Substitutions in a minibinder against recombination endonuclease VII

A tyrosine, set about one helical turn from a pair of arginines, marks the site examined here on recombination endonuclease VII from Dactylosporangium. The sequence used may be one domain of the protein, and the binder is a three-helix design of 68 residues. All structures and effects on binding are computed predictions, not measurements.

Target sequence: MRAPSRGERAAVTKQCRTCGETKPIADFYRNPATVRSGGHRPDCKACTSTARRKRYADTGGIEAHRQVLRYAYGMRPEDYAAKLAEQNGVCAVCGTVEVATYKGRPRRLAVDHDHVTGKVRALLCQRCNLLVGAIEQNPALVELAAAYLRQHGA

Starting binder sequence: HLSPDAPGFDYMEFIERFVAATKDPDDEDDIKDAAREALADVPVSDDDLDDFVDEQLGPAIYYLENMQ

Predicted complex (target, then binder):
């Protein structure tokens, strides 16, 4: 049996396991294991989203940390932790702890990688990560910025 | 079903475009719109897009907060 399109699913309903409401089947994500047979997840999209936001808040984004490391950098959380320990918890460039926040939440040290090879180099604070990225795109920037500062008495 | 593991999928390009298009990371509608923009060149069904956006919401927020 082929899974129905979104429009064809409008007449079929399912009861959400979490909120108990009966909703059109389109309000449920398809179940990857049963999508070919028309299977849908047991919780509605609203309850699924609420649960994901709560888990992110409760865990400090640990699952997101794992996913970004895997897909963007080819790293496991253990690899990140090992680099952090190797660096004694400080930025590899400036040697300071990360003090930046995002909407009051502490930032982790960012993963720096070679933009050409994709290989991970080290963990950097936000300021150094931005600086290294700018220099990598335009290596002449180091001398240009220095000249500018000398011109203005810095 | 679109997956970050799909052959030929450039996750770094996706996540950077997604973050750049995001106006309010606390507004799910803005996040959804930003993800659609980031995937504009990827041929996906509406259902596959919805699934992918839901799966990548956390990773996108995490990347914005910690990695750029």
């Amino acid at each position: 049996m082929r899974a129905p399109s979104r429009g064809e699913r409008a007449a079929v309903t399912k009861q959400c396991r979490t909120c108990g409401e009966t909703k059109p089947i389109a309000d449920f994500y398809r179940n990857p294991a049963t999508v070919r047979s028309g299977g849908h997840r047991p919780d509605c999209k609203a309850c699924t989203s609420t649960a994901r936001r709560k888990r992110y808040a409760d865990t400090g984004g640990i699952e997101a940390h794992r996913q970004v490391l895997r897909y963007a950098y080819g790293m496991r959380p253990e690899d990140y932790a090992a680099k952090l320990a190797e660096q004694n918890g400080v930025c590899a460039v400036c040697g300071t702890v990360e003090v930046a926040t995002y909407k009051g939440r502490p930032r982790r040290l960012a993963v720096d990688h070679d933009h050409v090879t994709g290989k991970v180099r080290a963990l950097l604070c936000q300021r150094c990560n931005l600086l290294v990225g700018a220099i990598e795109q335009n290596p002449a920037l180091v001398e240009l910025a220095a000249a500018y500062l000398r011109q203005h008495g810095a | 079903h679109l997956s970050p593991d799909a052959p030929g999928f450039d996750y770094m390009e996706f996540i950077e475009r997604f973050v750049a298009a995001t106006k309010d990371p606390d507004d799910e509608d803005d996040i959804k719109d930003a993800a659609r923009e980031a995937l504009a060149d990827v041929p996906v069904s509406d259902d596959d897009l919805d699934d992918f956006v839901d799966e990548q919401l956390g990773p996108a927020i995490y990347y914005l907060e910690n990695m750029q």

Each mutant is made from the current lead, initially the starting design, and compared with it. Substituted residues always belong to the binder.

The first mutant has lysine in place of Glu28 and serine in place of Asp47, and its predicted binding is far worse. In the lead, Glu28 on the second helix pairs with the target's Arg53, and Asp47 on the third pairs with the target's Arg6 and Arg9 beside Arg30. The mutant cannot be placed reliably on the target. Removing acids from so basic a surface is a plausible cause, but the two effects cannot be separated.

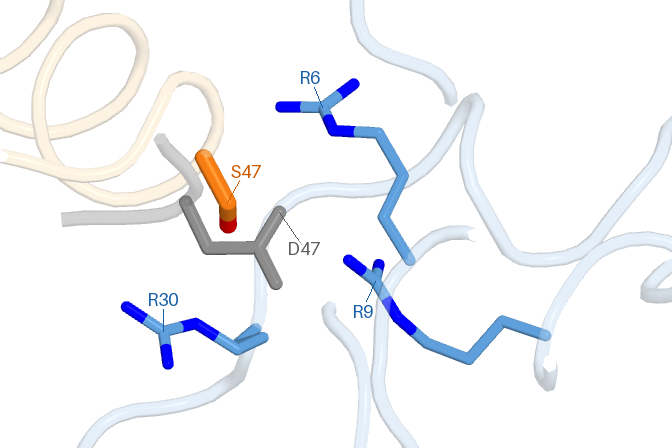
Serine in place of Asp47, laid onto the earlier pose near target Arg6, Arg9 and Arg30, with the old side chain gray, the new one orange and target residues blue. In every panel, a dashed line is a polar contact in that particular model; the discussion ignores those that don't recur across predictions.

With phenylalanine in place of Pro4, the binder is expected to bind much more weakly. Either residue at this N-terminal loop position rests against the target's Tyr71. However, the binder settles differently, losing salt bridges to the target's Lys103 and Arg30 while gaining one to Arg41. The larger ring may not fit the original arrangement, or the loop may need proline's rigidity.

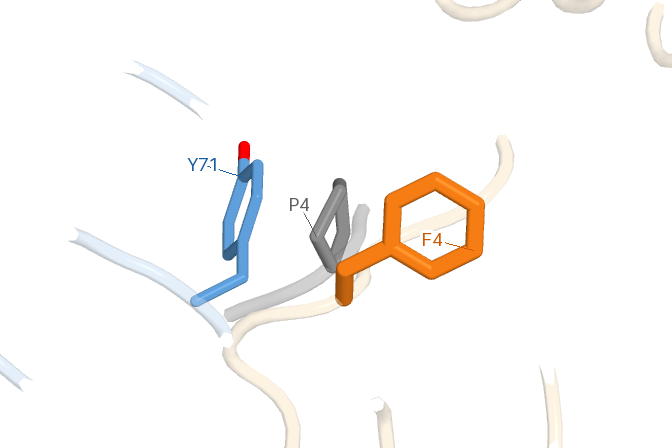
Phenylalanine in place of Pro4 beside target Tyr71, with the old binder laid onto the new pose.

Glutamate in place of Asp51 leaves predicted binding about where it was. This third-helix acid gives up its salt bridge to the target's Arg30, and the longer side chain reaches Arg41 and Tyr29 instead. Trading one arginine for another appears to be an even exchange, and the lead is unchanged.

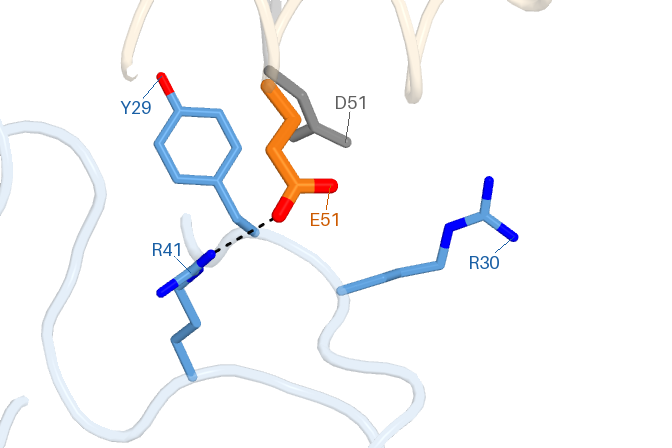
Glutamate in place of Asp51, with target Tyr29, Arg30 and Arg41.

Glutamine in place of Met12, together with glutamate in place of Tyr62, scores far worse in the prediction. Met12, on the first helix, originally touches the target's Ala72. Tyr62, on the third, nestles among the target's Tyr56, Ala64, His65, Val68 and Arg108 and hydrogen-bonds to His65. Neither replacement holds a lasting contact, and the binder moves. Small or flexible polar groups probably serve these surfaces poorly, though neither substitution can be blamed alone.

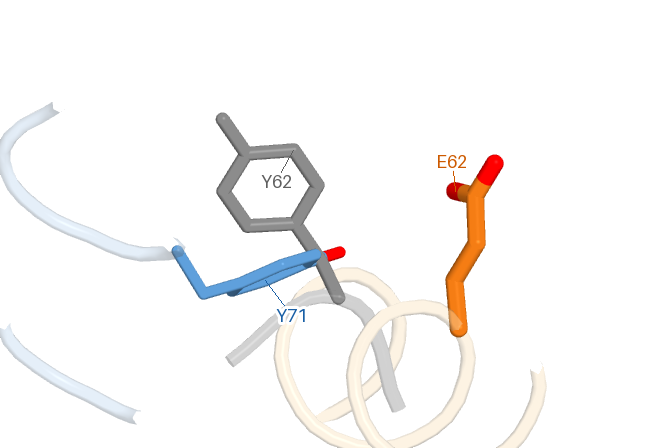
Glutamate in place of Tyr62, with target Tyr71 drawn and the old binder laid onto the new pose.

The mutant with methionine in place of Ile61 is predicted to bind about as well as the lead. Isoleucine sits against the target's Tyr56, whereas methionine only grazes that ring, Arg53 and Tyr102. The binder's Glu65 now leans on Tyr56, which may compensate. Isoleucine stays.

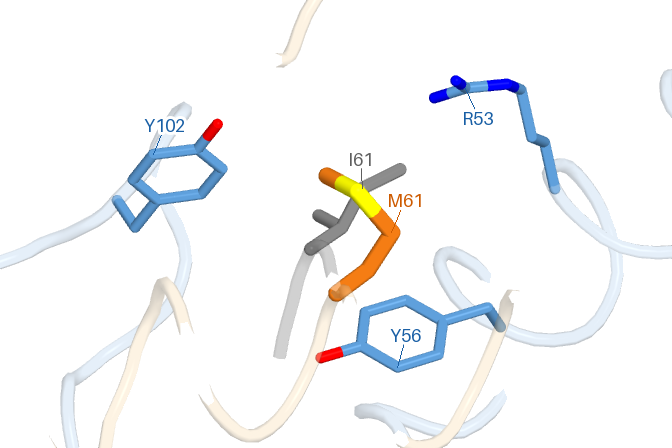
Methionine in place of Ile61, with target Arg53, Tyr56 and Tyr102.

Aspartate in place of Gly58 shifts predicted binding favorably. Glycine, midway along the third helix, scarcely reaches the target's Tyr56 and Ala64. Aspartate lies against Tyr56 and Arg52 and forms a salt bridge with the latter. The binder's Asp54 lets go of Arg52, while its Glu28 and Leu57 engage that arginine. The gain probably comes from filling a gap with a charge that complements its neighbor. This mutant becomes the current lead.

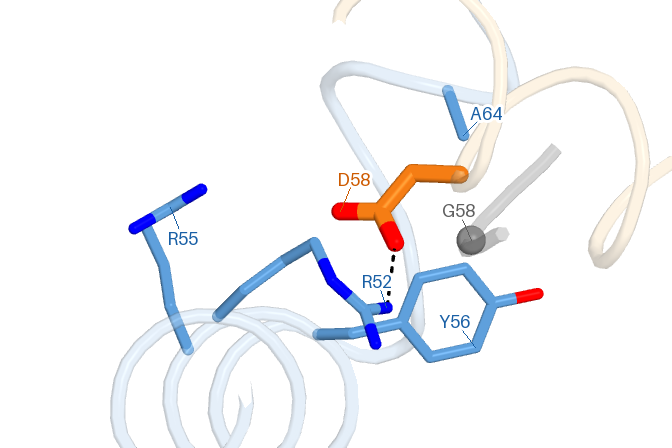
Aspartate in place of Gly58, with target Arg52, Arg55, Tyr56 and Ala64.

Glutamine in place of Pro4, combined with glycine in place of Pro25, gives worse computed binding. Glutamine keeps the contact with the target's Tyr71, but glycine loses the backbone hydrogen bond that Pro25 makes to the target's Tyr102 in the current lead. The neighboring binder residue, Asp26, also stops resting on the target's Lys103. Both loops may become more flexible without proline, and their shares of the loss are unknown.

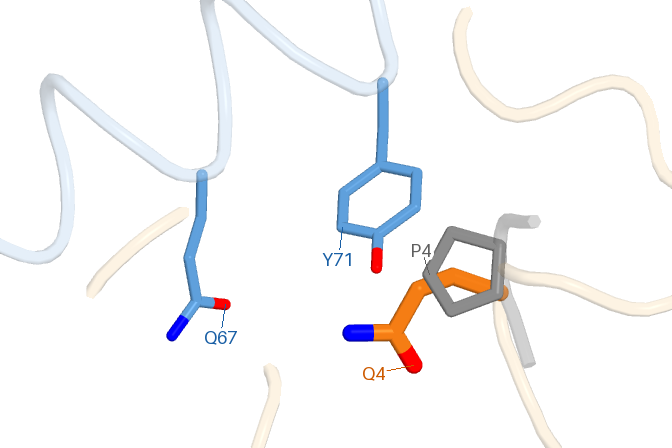
Glutamine in place of Pro4, with target Gln67 and Tyr71.

A mutant carrying glutamine in place of Glu65 is expected to bind more weakly. Near the end of the third helix, glutamate hydrogen-bonds to the target's Tyr56, lies against Tyr56 and Tyr102, pairs with Arg105 and makes a backbone hydrogen bond to Arg107. Glutamine keeps the hydrogen bonds and the Tyr102 contact but cannot form the salt bridge. Since the shapes are so similar, the charge itself appears to matter.

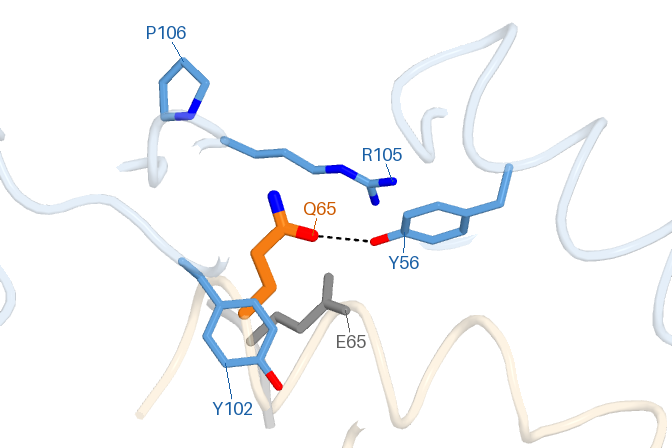
Glutamine in place of Glu65, with target Tyr56, Tyr102, Arg105 and Pro106.

Arginine in place of Pro25 lowers predicted binding sharply. The backbone hydrogen bond to the target's Tyr102 disappears, and arginine finds no stable partner. The binder's Tyr62 and Met67 also lose touch with the target's Tyr56 and Val111, respectively. As with glycine, the loop may lose a shape that proline enforces, and a positive charge near the target's Lys103 could add to the cost.

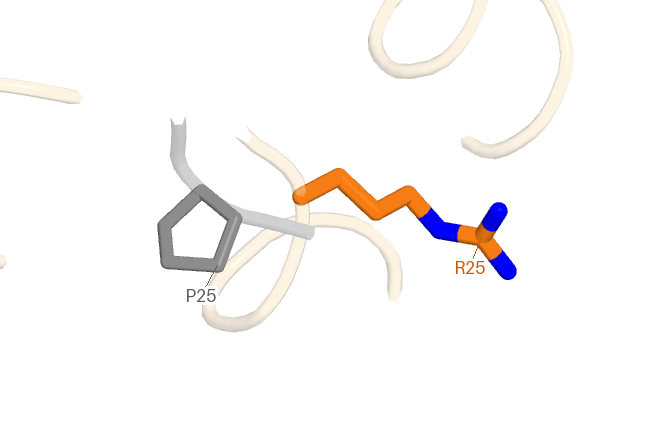
Arginine in place of Pro25, with the old binder laid onto the new pose and no target residue near enough to draw.

Valine in place of Tyr62 comes out far worse in the prediction. No dependable bound arrangement is found. A short, branched side chain presumably cannot span the surface from the target's Tyr56 to Val68 and Arg108, and it has no hydroxyl to offer His65. This single substitution shows the importance of Tyr62, which the earlier pairing with glutamine at position 12 could only suggest.

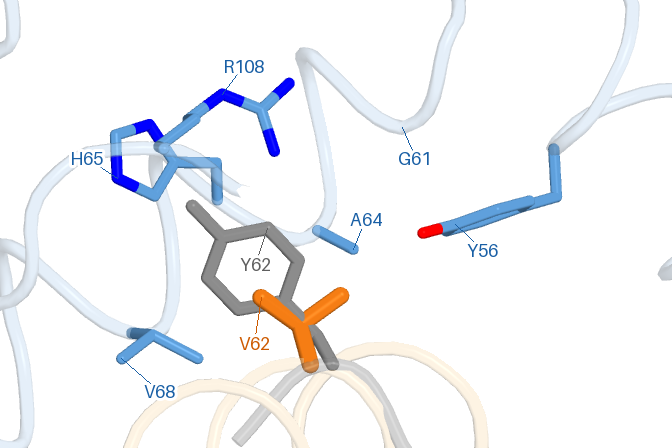
Valine in place of Tyr62, with target Tyr56, Gly61, Ala64, His65, Val68 and Arg108.

With leucine in place of Glu65, modelled binding is much weaker. Leucine touches the target's Tyr102 and Arg105 and retains the backbone bond to Arg107, but it forfeits both the salt bridge and the hydrogen bond to Tyr56. The loss is larger than with glutamine, which suggests that each of these polar interactions contributes.

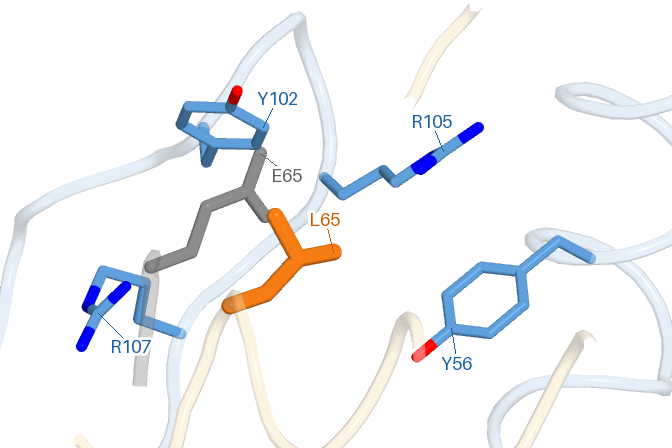
Leucine in place of Glu65, with target Tyr56, Tyr102, Arg105 and Arg107.

Leucine in place of Ile15, along with leucine in place of Ala60, moves predicted binding in a favorable direction. Neither original residue, on the first and third helices respectively, has a persistent target contact. Leu15 only brushes the target's Ala72 and Leu60 stays clear, although the binder's Met12 gains contact with the target's Tyr73. These contacts explain little. Better packing within the binder is possible, but neither leucine can be credited alone. Both join Asp58 in the current lead.

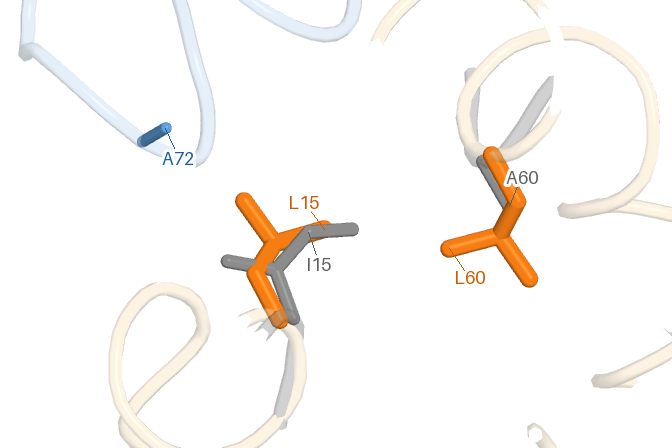
Leucine in place of Ile15 and of Ala60, with target Ala72.

Leucine in place of Glu28, with arginine in place of Leu57, is computed to be worse than the lead. Glu28 had paired with the target's Arg52 and Arg53, whereas leucine merely skims Arg53. At position 57 on the third helix, contact with Arg52 gives way to a hydrogen bond with the target's Ser49, but the new arginine sits close to the like-charged Arg53. Lost attraction and added repulsion may both contribute.

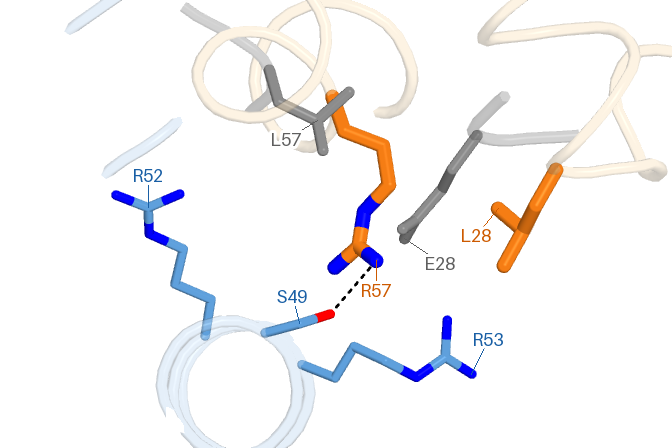
Arginine in place of Leu57 and leucine in place of Glu28, with target Ser49, Arg52 and Arg53.

The mutant with methionine in place of Glu28 and glutamate in place of Leu57 is predicted to bind more weakly. Methionine makes no sustained contact, while Glu57 takes over the salt bridges to the target's Arg52 and Arg53. The binder's Asp58 then loses its own bridge to Arg52, so the adjacent acids may compete. Relocating the charge does not appear to replace Glu28, although that residue is never changed alone.

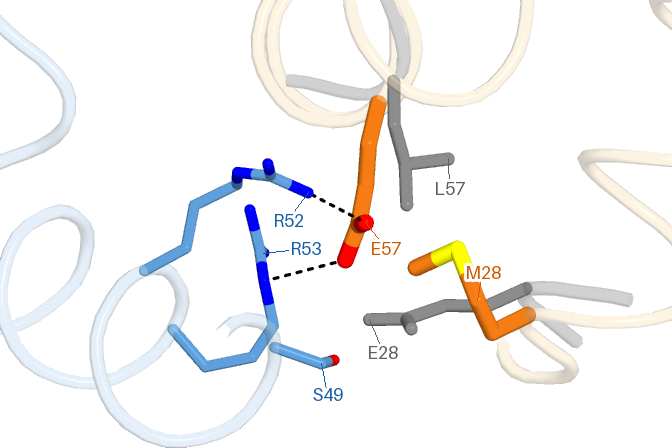
Glutamate in place of Leu57 and methionine in place of Glu28, with target Ser49, Arg52 and Arg53.

Valine in place of Tyr11, together with tyrosine in place of Glu65, shifts predicted binding strongly for the worse. On the first helix, valine still meets the target's Tyr71 but no longer reaches Ala72. Tyr65 keeps the contact with the target's Tyr102 and the backbone bond to Arg107, yet loses the polar links to Tyr56 and Arg105. This agrees with the other substitutions at position 65 and leaves the cost of valine unresolved.

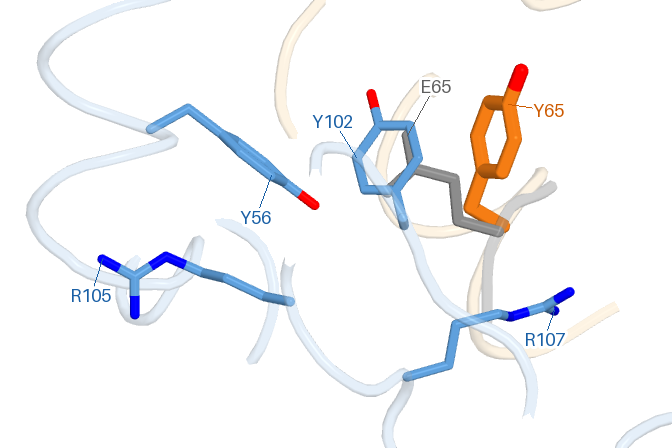
Tyrosine in place of Glu65, with target Tyr56, Tyr102, Arg105 and Arg107.

Valine in place of Met12, with aspartate in place of Glu16, gives a worse predicted result. Methionine reaches the target's Ala72, Tyr73 and His113, and valine falls short of Tyr73. The faint contact between Glu16 and the target's His115 also vanishes, and hydrogen bonds around the target's Arg107 and Arg108 rearrange. Shortening these first-helix side chains probably reduces their reach, though either could be responsible.

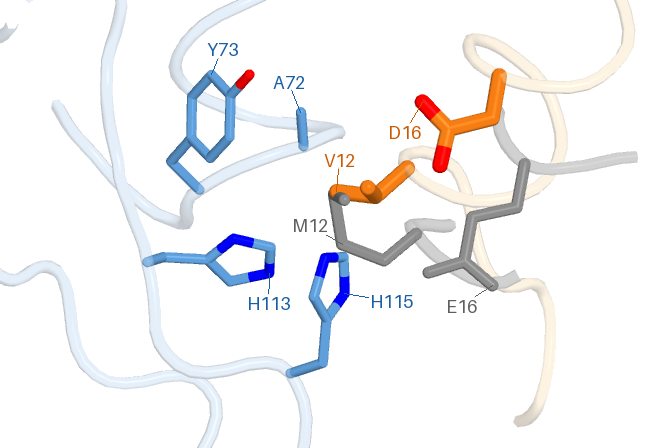
Valine in place of Met12 and aspartate in place of Glu16, with target Ala72, Tyr73, His113 and His115.

The best design overall carries leucine in place of Ile15, aspartate in place of Gly58 and leucine in place of Ala60. It is predicted to bind far better than the starting design, and its interface is modelled with confidence.

Final binder sequence: HLSPDAPGFDYMEFLERFVAATKDPDDEDDIKDAAREALADVPVSDDDLDDFVDEQLDPLIYYLENMQ

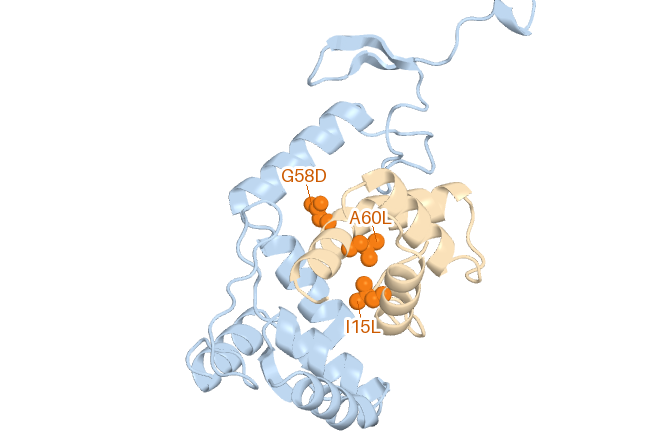
The whole final complex, with the target pale blue, the binder pale orange and the side chains that differ from the start shown as orange spheres.

For this target, the predictions favor a third helix that combines an aromatic anchor with well-placed acids. Binder position 62 suits tyrosine, which spans the surface around the target's His65 and Val68. Position 65 suits glutamate, linking the target's Tyr56 and Arg105, and position 58 suits aspartate against Arg52. With less certainty, the predictions also favor glutamate at 28 facing the target's Arg52 and Arg53, large side chains at 11 and 12 over its Tyr71 to Tyr73, and the leucine pair at 15 and 60. Proline is preferred at 4 and 25, while 51 and 61 tolerate the conservative substitutions tried. The changes to avoid are shrinking Tyr62, removing the charge at 65, putting bulky residues in place of those prolines and, probably, bringing positive charge toward the target's arginines and lysines.